Interviewer: The target is RecF, a bacterial DNA replication and repair protein. The site is a mostly helical surface with flanking loops, and the binder is a 74-residue miniprotein.

Target sequence: MRVDWLVLGDFRSYHSLDWKPEPGVNILVGPNGAGKTNLLEAVSYLATLRSFRRAPDEALIADDTDAAIIRAGISSDDRERLIEIEIPVKGARRTQVDKQRLRRTSDLLGVLRVVAFLPEDLDLIKRGPAYRRDLLDEIAIQLWPAAYVDQAEFDRALRQRNAFLKSGHRDGTTLDVWDARVAQAGGKVALRRARVVEGMEPLLGDAYREISSSDATTGISYQSSWPSERFVGGSAAEFTDGMLSALRETRGTDYERRVTTTGPQRDEPVLELDGHDARVHGSQGEQRTMALAIKLAAHRLIAEATDSPPVLLLDDVFSELDPKRSSALAGALPGDTQTLVTSARPDEVPVVGVVWSVDGGLLRE

Starting binder: MSKVLEELDEANGKQLLRLFLQYYVDFIDDNPDGDPPVEREVDLAQQTLIQINSAVEAGDDDRVREIIREFFAR

The two are predicted to dock like this:
């Protein structure tokens, strides 16, 4: 799939932009603060309905304006699609696909898919487990758009259960309702994470060997705060029943602590190198190689499952790498993928592509 | 018409708590997206549910009715 054109109105630093990226590699160069990351953020927002900087929607709107506009033409499987998003200062987002207003904003998911490499992703291994859970969930949403609704339902049900526990009330009827809802949605979240991990495992090994030129073995597993044997070969109903049982077993503790102490929100994706936890035993260079390998494996997993390679976004990643890893990453990039790369300097990017100068607008070189 | 409003004057506080909880669950099921206007309504209904629980624990059925009436009068 690819972005054929992008139009921005009052989005971040762009009051007006009309850009036609090439199908292959596009290299965006310019000084820091020129708007390079803002372009990638806009493309990512079309695919995910959120800022990859974790900014609220209000932050995407240019100062002293009423709304941000993002419009794009998307090509996928010989089909052309039009995405239009309005982010107003006041009120809900408005989304259209092919000039038809969507009843639910989540119905946009799957029209454009992206995988983003951000500078902070190089620290994926050493960061807390929430960062790795979010990665699995982002992959799951792109594989199965229904996962967006399941995640939203889980987050809502968990928030409601926690608010009730925090109140100090002990009404069993109310908590039974939240237990059922947390288990129903939480079981699906855990199942999807387990399926992502299963699919990622062989692809991670291949990607790590390509970047590192090493015979080291990799592992990815999913550790839970509730018995993990329920993940193997389980159905959604088995995950739901397992989660419900776990919530009932911990109810006394949850009342005492005024918080839900078990469930998918406490689960840990574990990454291993040569049989050892990469977070504890990996060197900084090994951890960074693993982070790159995970992102490449994610791209391959989505491409294989959807038969349509996601657009690849590389935000200032090459400047963070030594020359050997930089060259290895460049050689490992998929050849059939539209790729958008940002850098302060073009000599930092060891990939052949069309160069665009970013300075308040875009100029092809 | 909401079923909790239909029973407002005839049901006791515990029954009204169960009816309001069912209304809230039904609202969530009818609005699966997490859009900001929906999330604000969810948060308000959560706060209301906690207030109803407090009034039920106090045995104050008239306070339960008042809380529910105020919620739907918005």
């Amino acid at each position: 799939m690819r972005v054929d054109w992008l139009v921005l109105g009052d989005f971040r630093s762009y009051h007006s932009l009309d850009w036609k990226p090439e199908p292959g590699v596009n290299i965006l160069v310019g000084p820091n603060g020129a708007g390079k990351t803002n372009l990638l953020e806009a493309v990512s927002y079309l695919a995910t309905l959120r800022s990859f900087r974790r900014a609220p929607d209000e932050a995407l709107i240019a100062d002293d304006t009423d709304a941000a506009i993002i419009r794009a033409g998307i090509s996928s499987d010989d089909r052309e699609r039009l995405i239009e998003i309005e982010i107003p200062v006041k009120g809900a987002r408005r989304t259209q696909v092919d000039k038809q207003r969507l009843r639910r904003t989540s119905d946009l998911l799957g029209v454009l898919r992206v995988v983003a490499f951000l500078p902070e992703d190089l620290d994926l291994i050493k960061r807390g487990p929430a960062y790795r859970r979010d990665l699995l969930d982002e992959i799951a949403i792109q594989l199965w758009p229904a996962a967006y609704v399941d995640q939203a339902e889980f987050d809502r049900a968990l928030r409601q259960r926690n608010a009730f526990l925090k109140s100090g009330h002990r009404d069993g009827t109310t908590l039974d309702v939240w237990d059922a809802r947390v288990a129903q949605a939480g079981g699906k979240v855990a199942l999807r994470r387990a399926r992502v991990v299963e699919g990622m495992e062989p692809l991670l090994g291949d990607a790590y060997r390509e970047i590192s030129s090493s015979d080291a073995t990799t592992g990815i597993s999913y550790q839970s705060s509730w018995p993990s044997e329920r993940f193997v070969g389980g159905s959604a109903a088995e995950f739901t029943d397992g989660m419900l049982s776990a919530l009932r077993e911990t109810r006394g503790t949850d009342y005492e602590r005024r918080v839900t102490t078990t469930g998918p929100q406490r689960d840990e994706p574990v990454l291993e190198l040569d049989g050892h936890d990469a977070r504890v035993h990996g060197s900084q260079g090994e951890q960074r190689t693993m982070a790159l390998a995970i992102k490449l494996a994610a791209h391959r997993l989505i491409a294989e499952a959807t038969d349509s390679p996601p657009v690849l976004l590389l935000d200032d990643v090459f400047s963070e790498l030594d020359p050997k890893r930089s060259s290895a990453l460049a050689g490992a990039l998929p050849g059939d993928t539209q790729t958008l790369v940002t850098s302060a300097r073009p000599d930092e990017v060891p990939v052949v592509g069309v160069v665009w100068s970013v300075d308040g607008g875009l100029l092809r070189e | 018409m909401s079923k909790v409003l239909e029973e407002l004057d005839e049901a006791n506080g515990k029954q009204l708590l169960r009816l309001f909880l069912q209304y809230y669950v039904d609202f969530i099921d009818d609005n699966p997206d997490g859009d900001p206007p929906v999330e604000r309504e969810v948060d308000l209904a959560q706060q209301t549910l906690i207030q109803i629980n407090s009034a039920v624990e106090a045995g104050d059925d008239d306070r339960v009715r008042e809380i529910i009436r105020e919620f739907f009068a918005r």

How should we read the results?

Designer: All structures and outcomes are computed, with no experimental confirmation. Each step is compared with the baseline, the best design so far. Residues numbered up to 74 here are the binder's, and higher ones are RecF's.

Interviewer: We begin with L to F at position 21 and E to K at 57. L21, in helix 2, rests against T174, V177 and W178; E57, in helix 3, hydrogen-bonds to H169. Does predicted binding go down?

Designer: Yes, it goes down. The variant has no reliable pose, and neither change can be singled out.

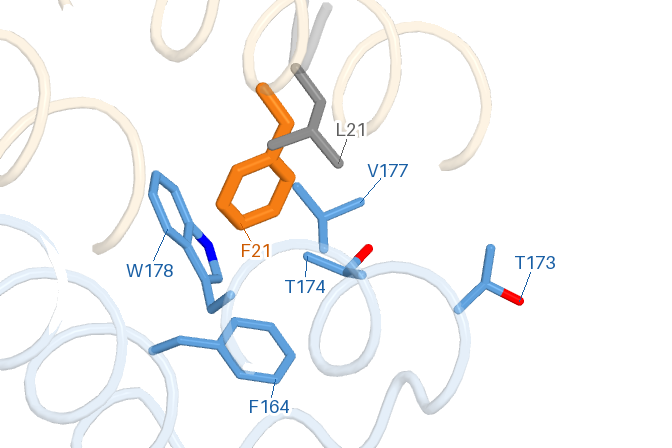
L to F at position 21 near F164, T174, V177 and W178, with the old side chain gray, the new one orange and target residues blue. Each close-up shows one of several predicted models, with close polar atoms joined by dashes; the text counts only contacts that most of the models share.

Interviewer: Y24, in helix 2, hydrogen-bonds to Q160 and touches W178. True or false: Y to D at position 24 would favor binding.

Designer: False; it is predicted to disfavor binding. The pose is uncertain, but a short, charged side chain probably suits W178 poorly.

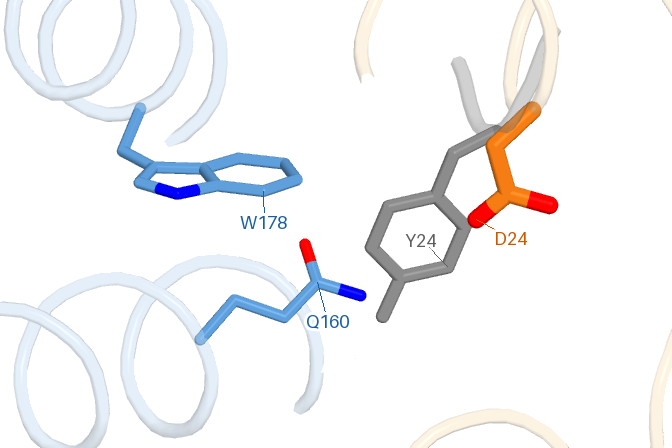
Y to D at position 24, laid onto the earlier pose beside Q160 and W178.

Interviewer: Q46, in helix 3, touches A163 and hydrogen-bonds to Q160's backbone, while E57 meets H169. Sort Q to N at position 46 with E to L at 57: stronger, weaker or unchanged?

Designer: Weaker, as modelled, with no dependable pose. Asparagine may be too short to reach that backbone, though either change could be responsible.

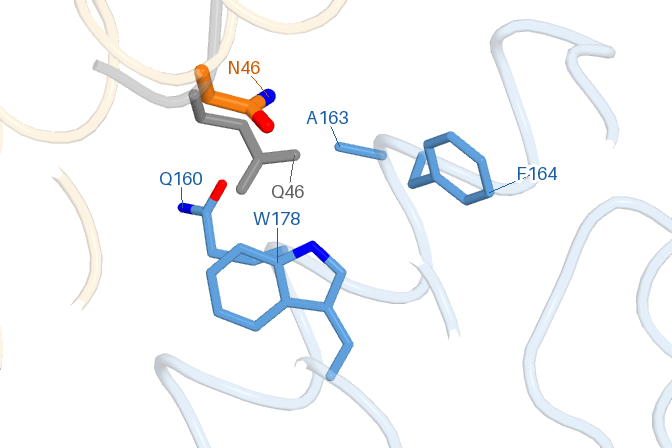
Q to N at position 46 near Q160, A163, F164 and W178.

Interviewer: Loop residue D35 grazes R93 and T105, and E39 in helix 3 forms salt bridges with R156 and R159. Should D to N at position 35 with E to Q at 39 be avoided?

Designer: Yes, predicted binding drops. The binder cannot be placed reliably, but removing negative charges beside arginines plausibly costs attraction.

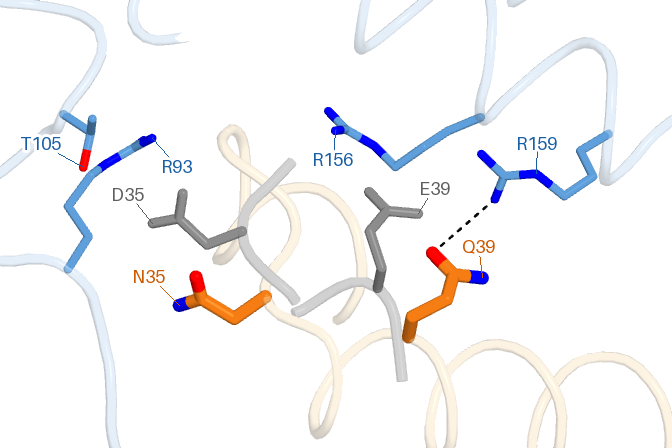
D to N at position 35 and E to Q at 39, with R93, T105, R156 and R159.

Interviewer: V25 in helix 2 touches R181, and I50 in helix 3 touches S167. Is V to L at position 25 with I to F at 50 an improvement?

Designer: Yes, a predicted improvement, and both carry forward. L25 meets V177, and F50 spreads over A163, F164, S167 and H169, although L21 loses its contacts. The larger side chains may bury more surface.

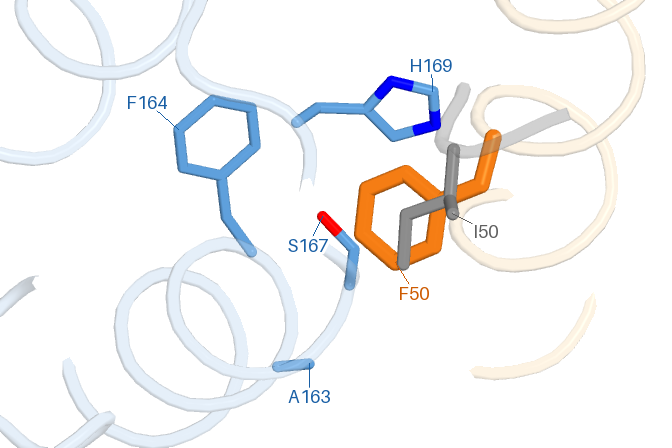
I to F at position 50 beside A163, F164, S167 and H169.

Interviewer: In helix 3, N53 leans on H169, which S54 now only brushes. Could N to H at position 53 with S to D at 54 weaken the interaction?

Designer: Unlikely; the pair is expected to strengthen it and joins the baseline. H53 keeps the H169 contact and hydrogen-bonds to D171, while D54 bonds to H169. Together they may secure this target loop.

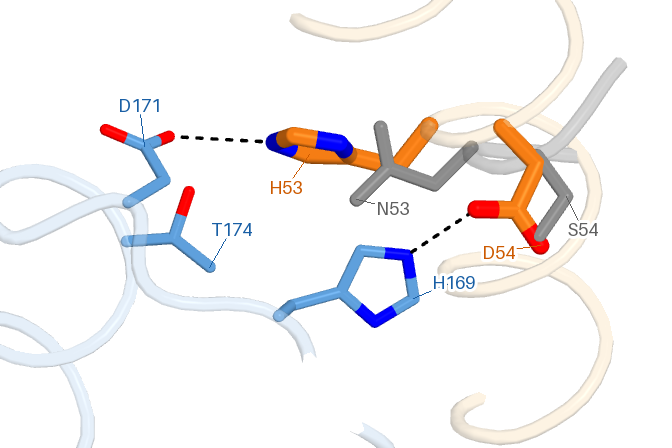
N to H at position 53 and S to D at 54, with H169, D171 and T174.

Interviewer: Loop residue P32 touches R104 and V149; F50 covers A163, F164, S167 and H169. After P to N at position 32 and F to L at 50, does binding fall?

Designer: Yes, in the prediction. N32 hydrogen-bonds to E153, but L50 retains only F164. Reduced packing or a looser loop could explain it.

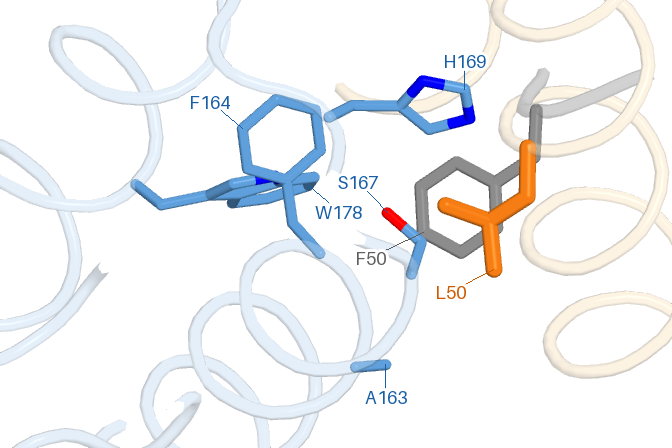
F to L at position 50 near A163, F164, S167 and H169.

Interviewer: Q46 hydrogen-bonds to Q160 and lies against W178, and F50 covers the same patch. True or false: Q to I at position 46 with F to L at 50 would favor binding.

Designer: False; computed binding is far weaker. L50 loses H169, and I46 touches Q160 without hydrogen bonds. Losing that polar anchor may matter, though its effect is not isolated.

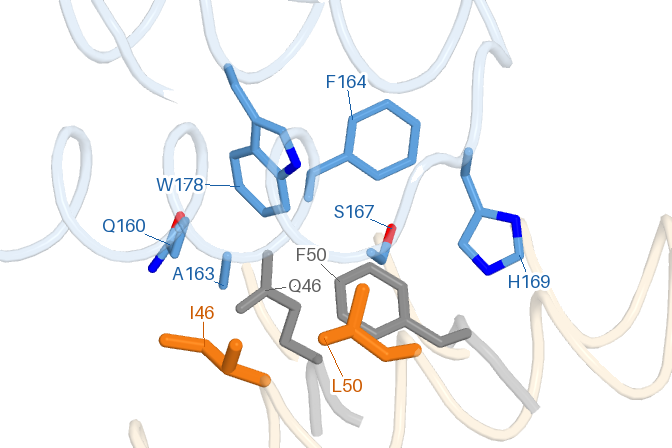
Q to I at position 46 and F to L at 50, with Q160, F164, H169 and W178.

Interviewer: Y24 now hydrogen-bonds to Q160 and W178 and rests on the latter. Where does Y to M at position 24 belong: stronger, weaker or unchanged?

Designer: Stronger, by prediction, so M24 is kept. It stays against W178, while the binder's R18 gains a salt bridge to D171 and contacts with T173 and T174. Given the aspartate result, nonpolar packing seems more useful here than hydrogen bonding.

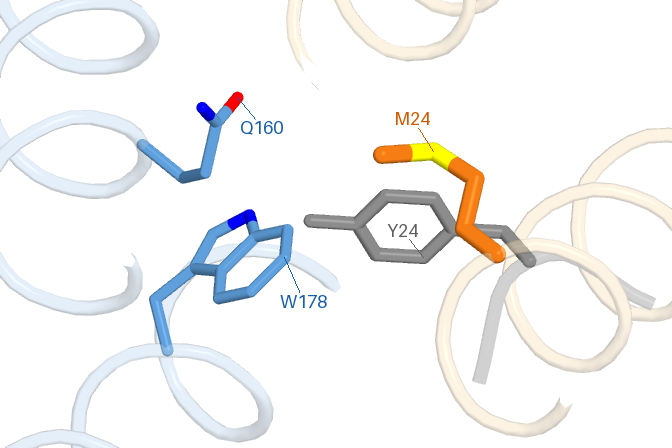
Y to M at position 24 beside Q160 and W178.

Interviewer: Loop residue G34 scarcely reaches A152 and R156. Should G to Q at position 34 be avoided?

Designer: Not necessarily; it is predicted to be neutral, and the baseline stands. Q34 contacts both and bonds to A152's backbone, but neighboring P32 and D33 lose hydrogen bonds, perhaps cancelling the gain.

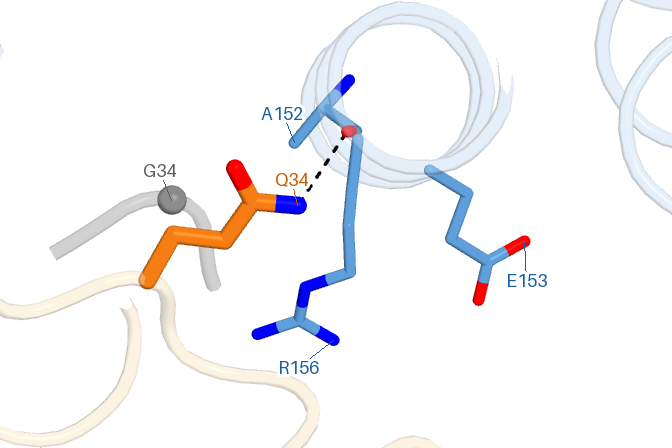
G to Q at position 34 near A152, E153 and R156.

Interviewer: L21 again lies against T174, V177 and W178, and E39 pairs with R156 and R159. Does L to N at position 21 with E to Q at 39 improve on the baseline?

Designer: No, predicted binding takes a large step backward. N21 has no lasting contact, Q39 merely touches R159, and R18 loses its partners. Lost nonpolar packing and lost salt bridges may both contribute.

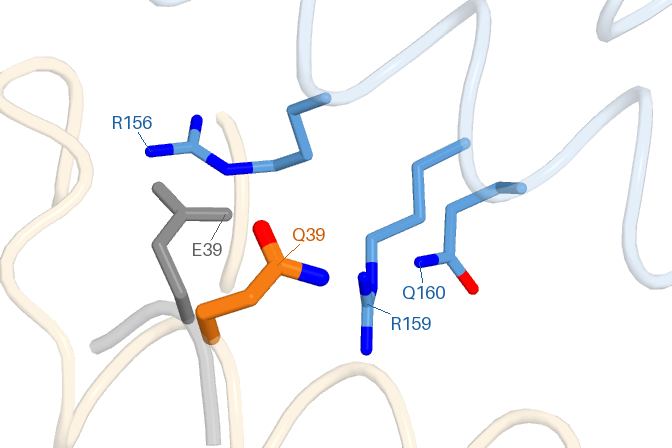
E to Q at position 39 near R156, R159 and Q160.

Interviewer: P32 touches R104, and its backbone bonds to R156. Could P to N at position 32, alone, weaken the interaction?

Designer: Yes, the prediction is that it does. N32 touches V149 instead, and the binder's N31 loses its backbone bond to R156. Proline's rigidity may hold the loop in a useful shape.

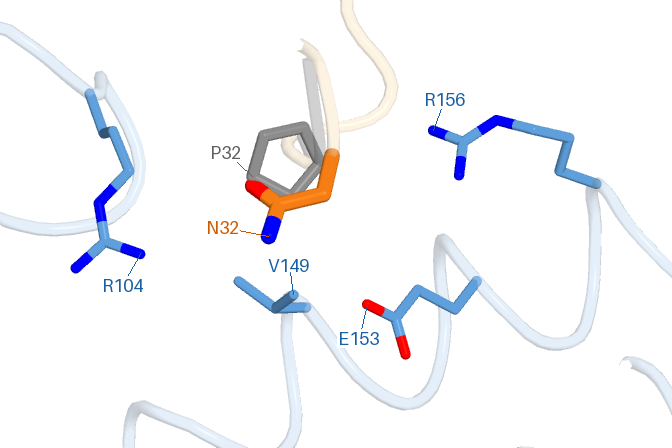
P to N at position 32 with R104, V149, E153 and R156.

Interviewer: L49, in helix 3, skims T174, next to F50 on its usual patch. With L to I at position 49 and F to W at 50, does binding go down?

Designer: Yes, sharply, as modelled. I49 makes no stable contact, W50 keeps the same partners, and R18 loses its own. The bulkier ring or branched isoleucine might shift the helices, but the contacts leave the cause unclear.

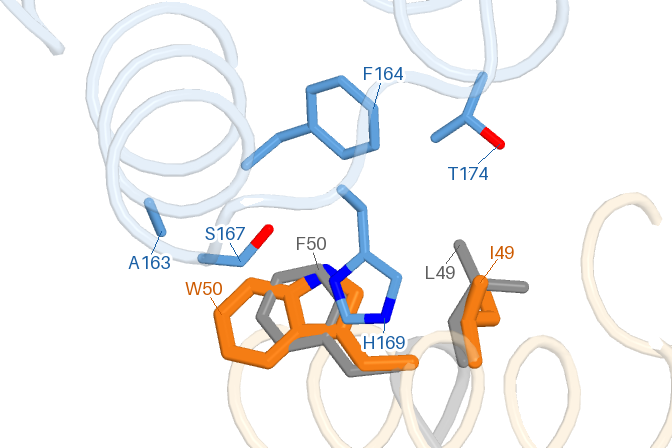
L to I at position 49 and F to W at 50, with F164, S167, H169 and T174.

Interviewer: G34 still grazes A152 and R156, and F50 spans A163, F164, S167 and H169. True or false: G to F at position 34 with F to I at 50 would favor binding.

Designer: True, in the prediction, and both enter the baseline. F34 lies across V149, A152, E153 and R156, while the restored I50 touches F164 and S167. The new ring plausibly fills unused space, though this step cannot divide the credit.

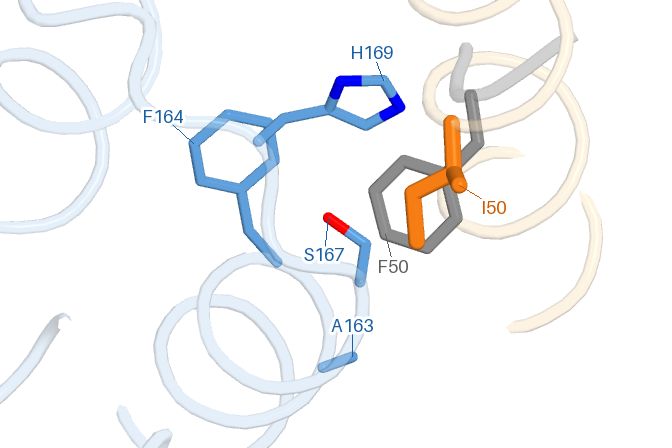
F to I at position 50 beside A163, F164, S167 and H169.

Interviewer: D43, in helix 3, forms a salt bridge with R159 and a hydrogen bond with Q160. Is D to W at position 43 stronger, weaker or unchanged?

Designer: Weaker, as computed. W43 finds no steady partner, suggesting that bulk cannot replace those polar interactions.

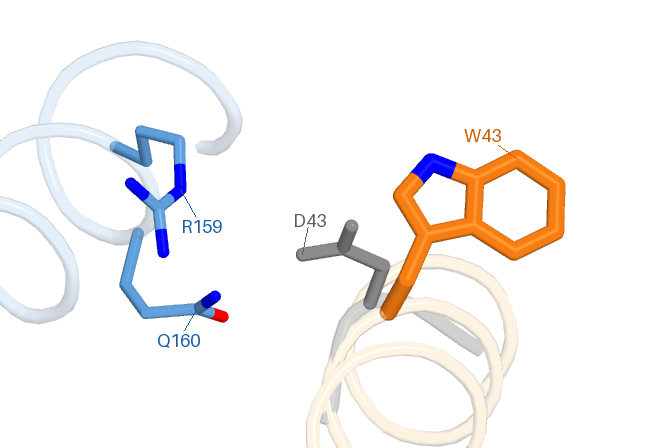
D to W at position 43 near R159 and Q160.

Interviewer: In helix 3, P37 touches G91 and D54 hydrogen-bonds to H169. Should P to S at position 37 with D to S at 54 be avoided?

Designer: Not necessarily; predicted binding is about level, so the baseline stays. S37 loses steady contact, but S54 still bonds to H169, hinting that charge is dispensable there.

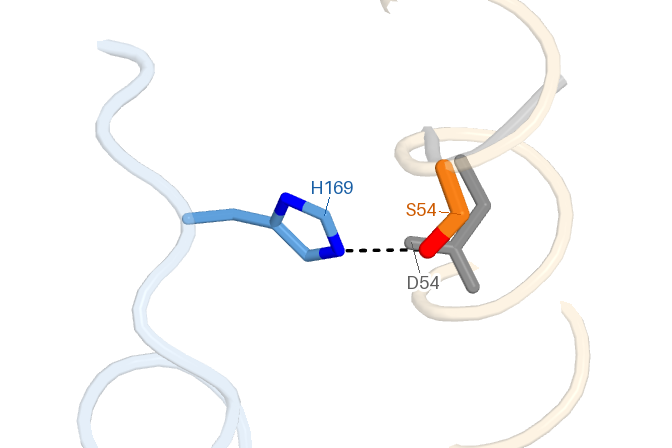
D to S at position 54 beside H169.

Interviewer: Which design comes out best overall?

Designer: The one carrying M24, L25, F34, H53 and D54. It is predicted to bind far better than the start, with a confidently modelled interface.

Final binder: MSKVLEELDEANGKQLLRLFLQYMLDFIDDNPDFDPPVEREVDLAQQTLIQIHDAVEAGDDDRVREIIREFFAR

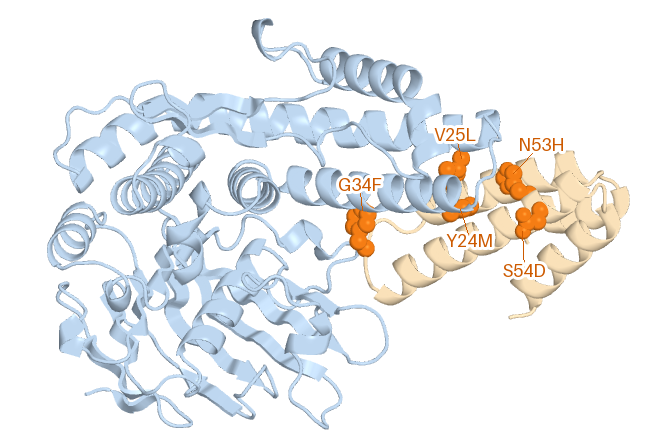
The final complex, with the target pale blue, the binder pale orange and side chains that differ from the start as orange spheres.

Interviewer: What does RecF want from a binder?

Designer: The predictions favor nonpolar side chains at 21, 24, 25 and 28 against V177 and W178, and acids at 39 and 43 facing the R156 and R159 patch. They favor glutamine at 46 for Q160, proline at 32, and phenylalanine at 34 together with isoleucine at 50. Near H169 and D171, they favor hydrogen-bonding residues at 53 and 54.

They disfavor aspartate at 24, asparagine at 32 and tryptophan at 43. Less certainly, because these changes come in pairs, they also disfavor neutralizing E39, replacing L21 or Q46, and putting leucine or tryptophan at 50.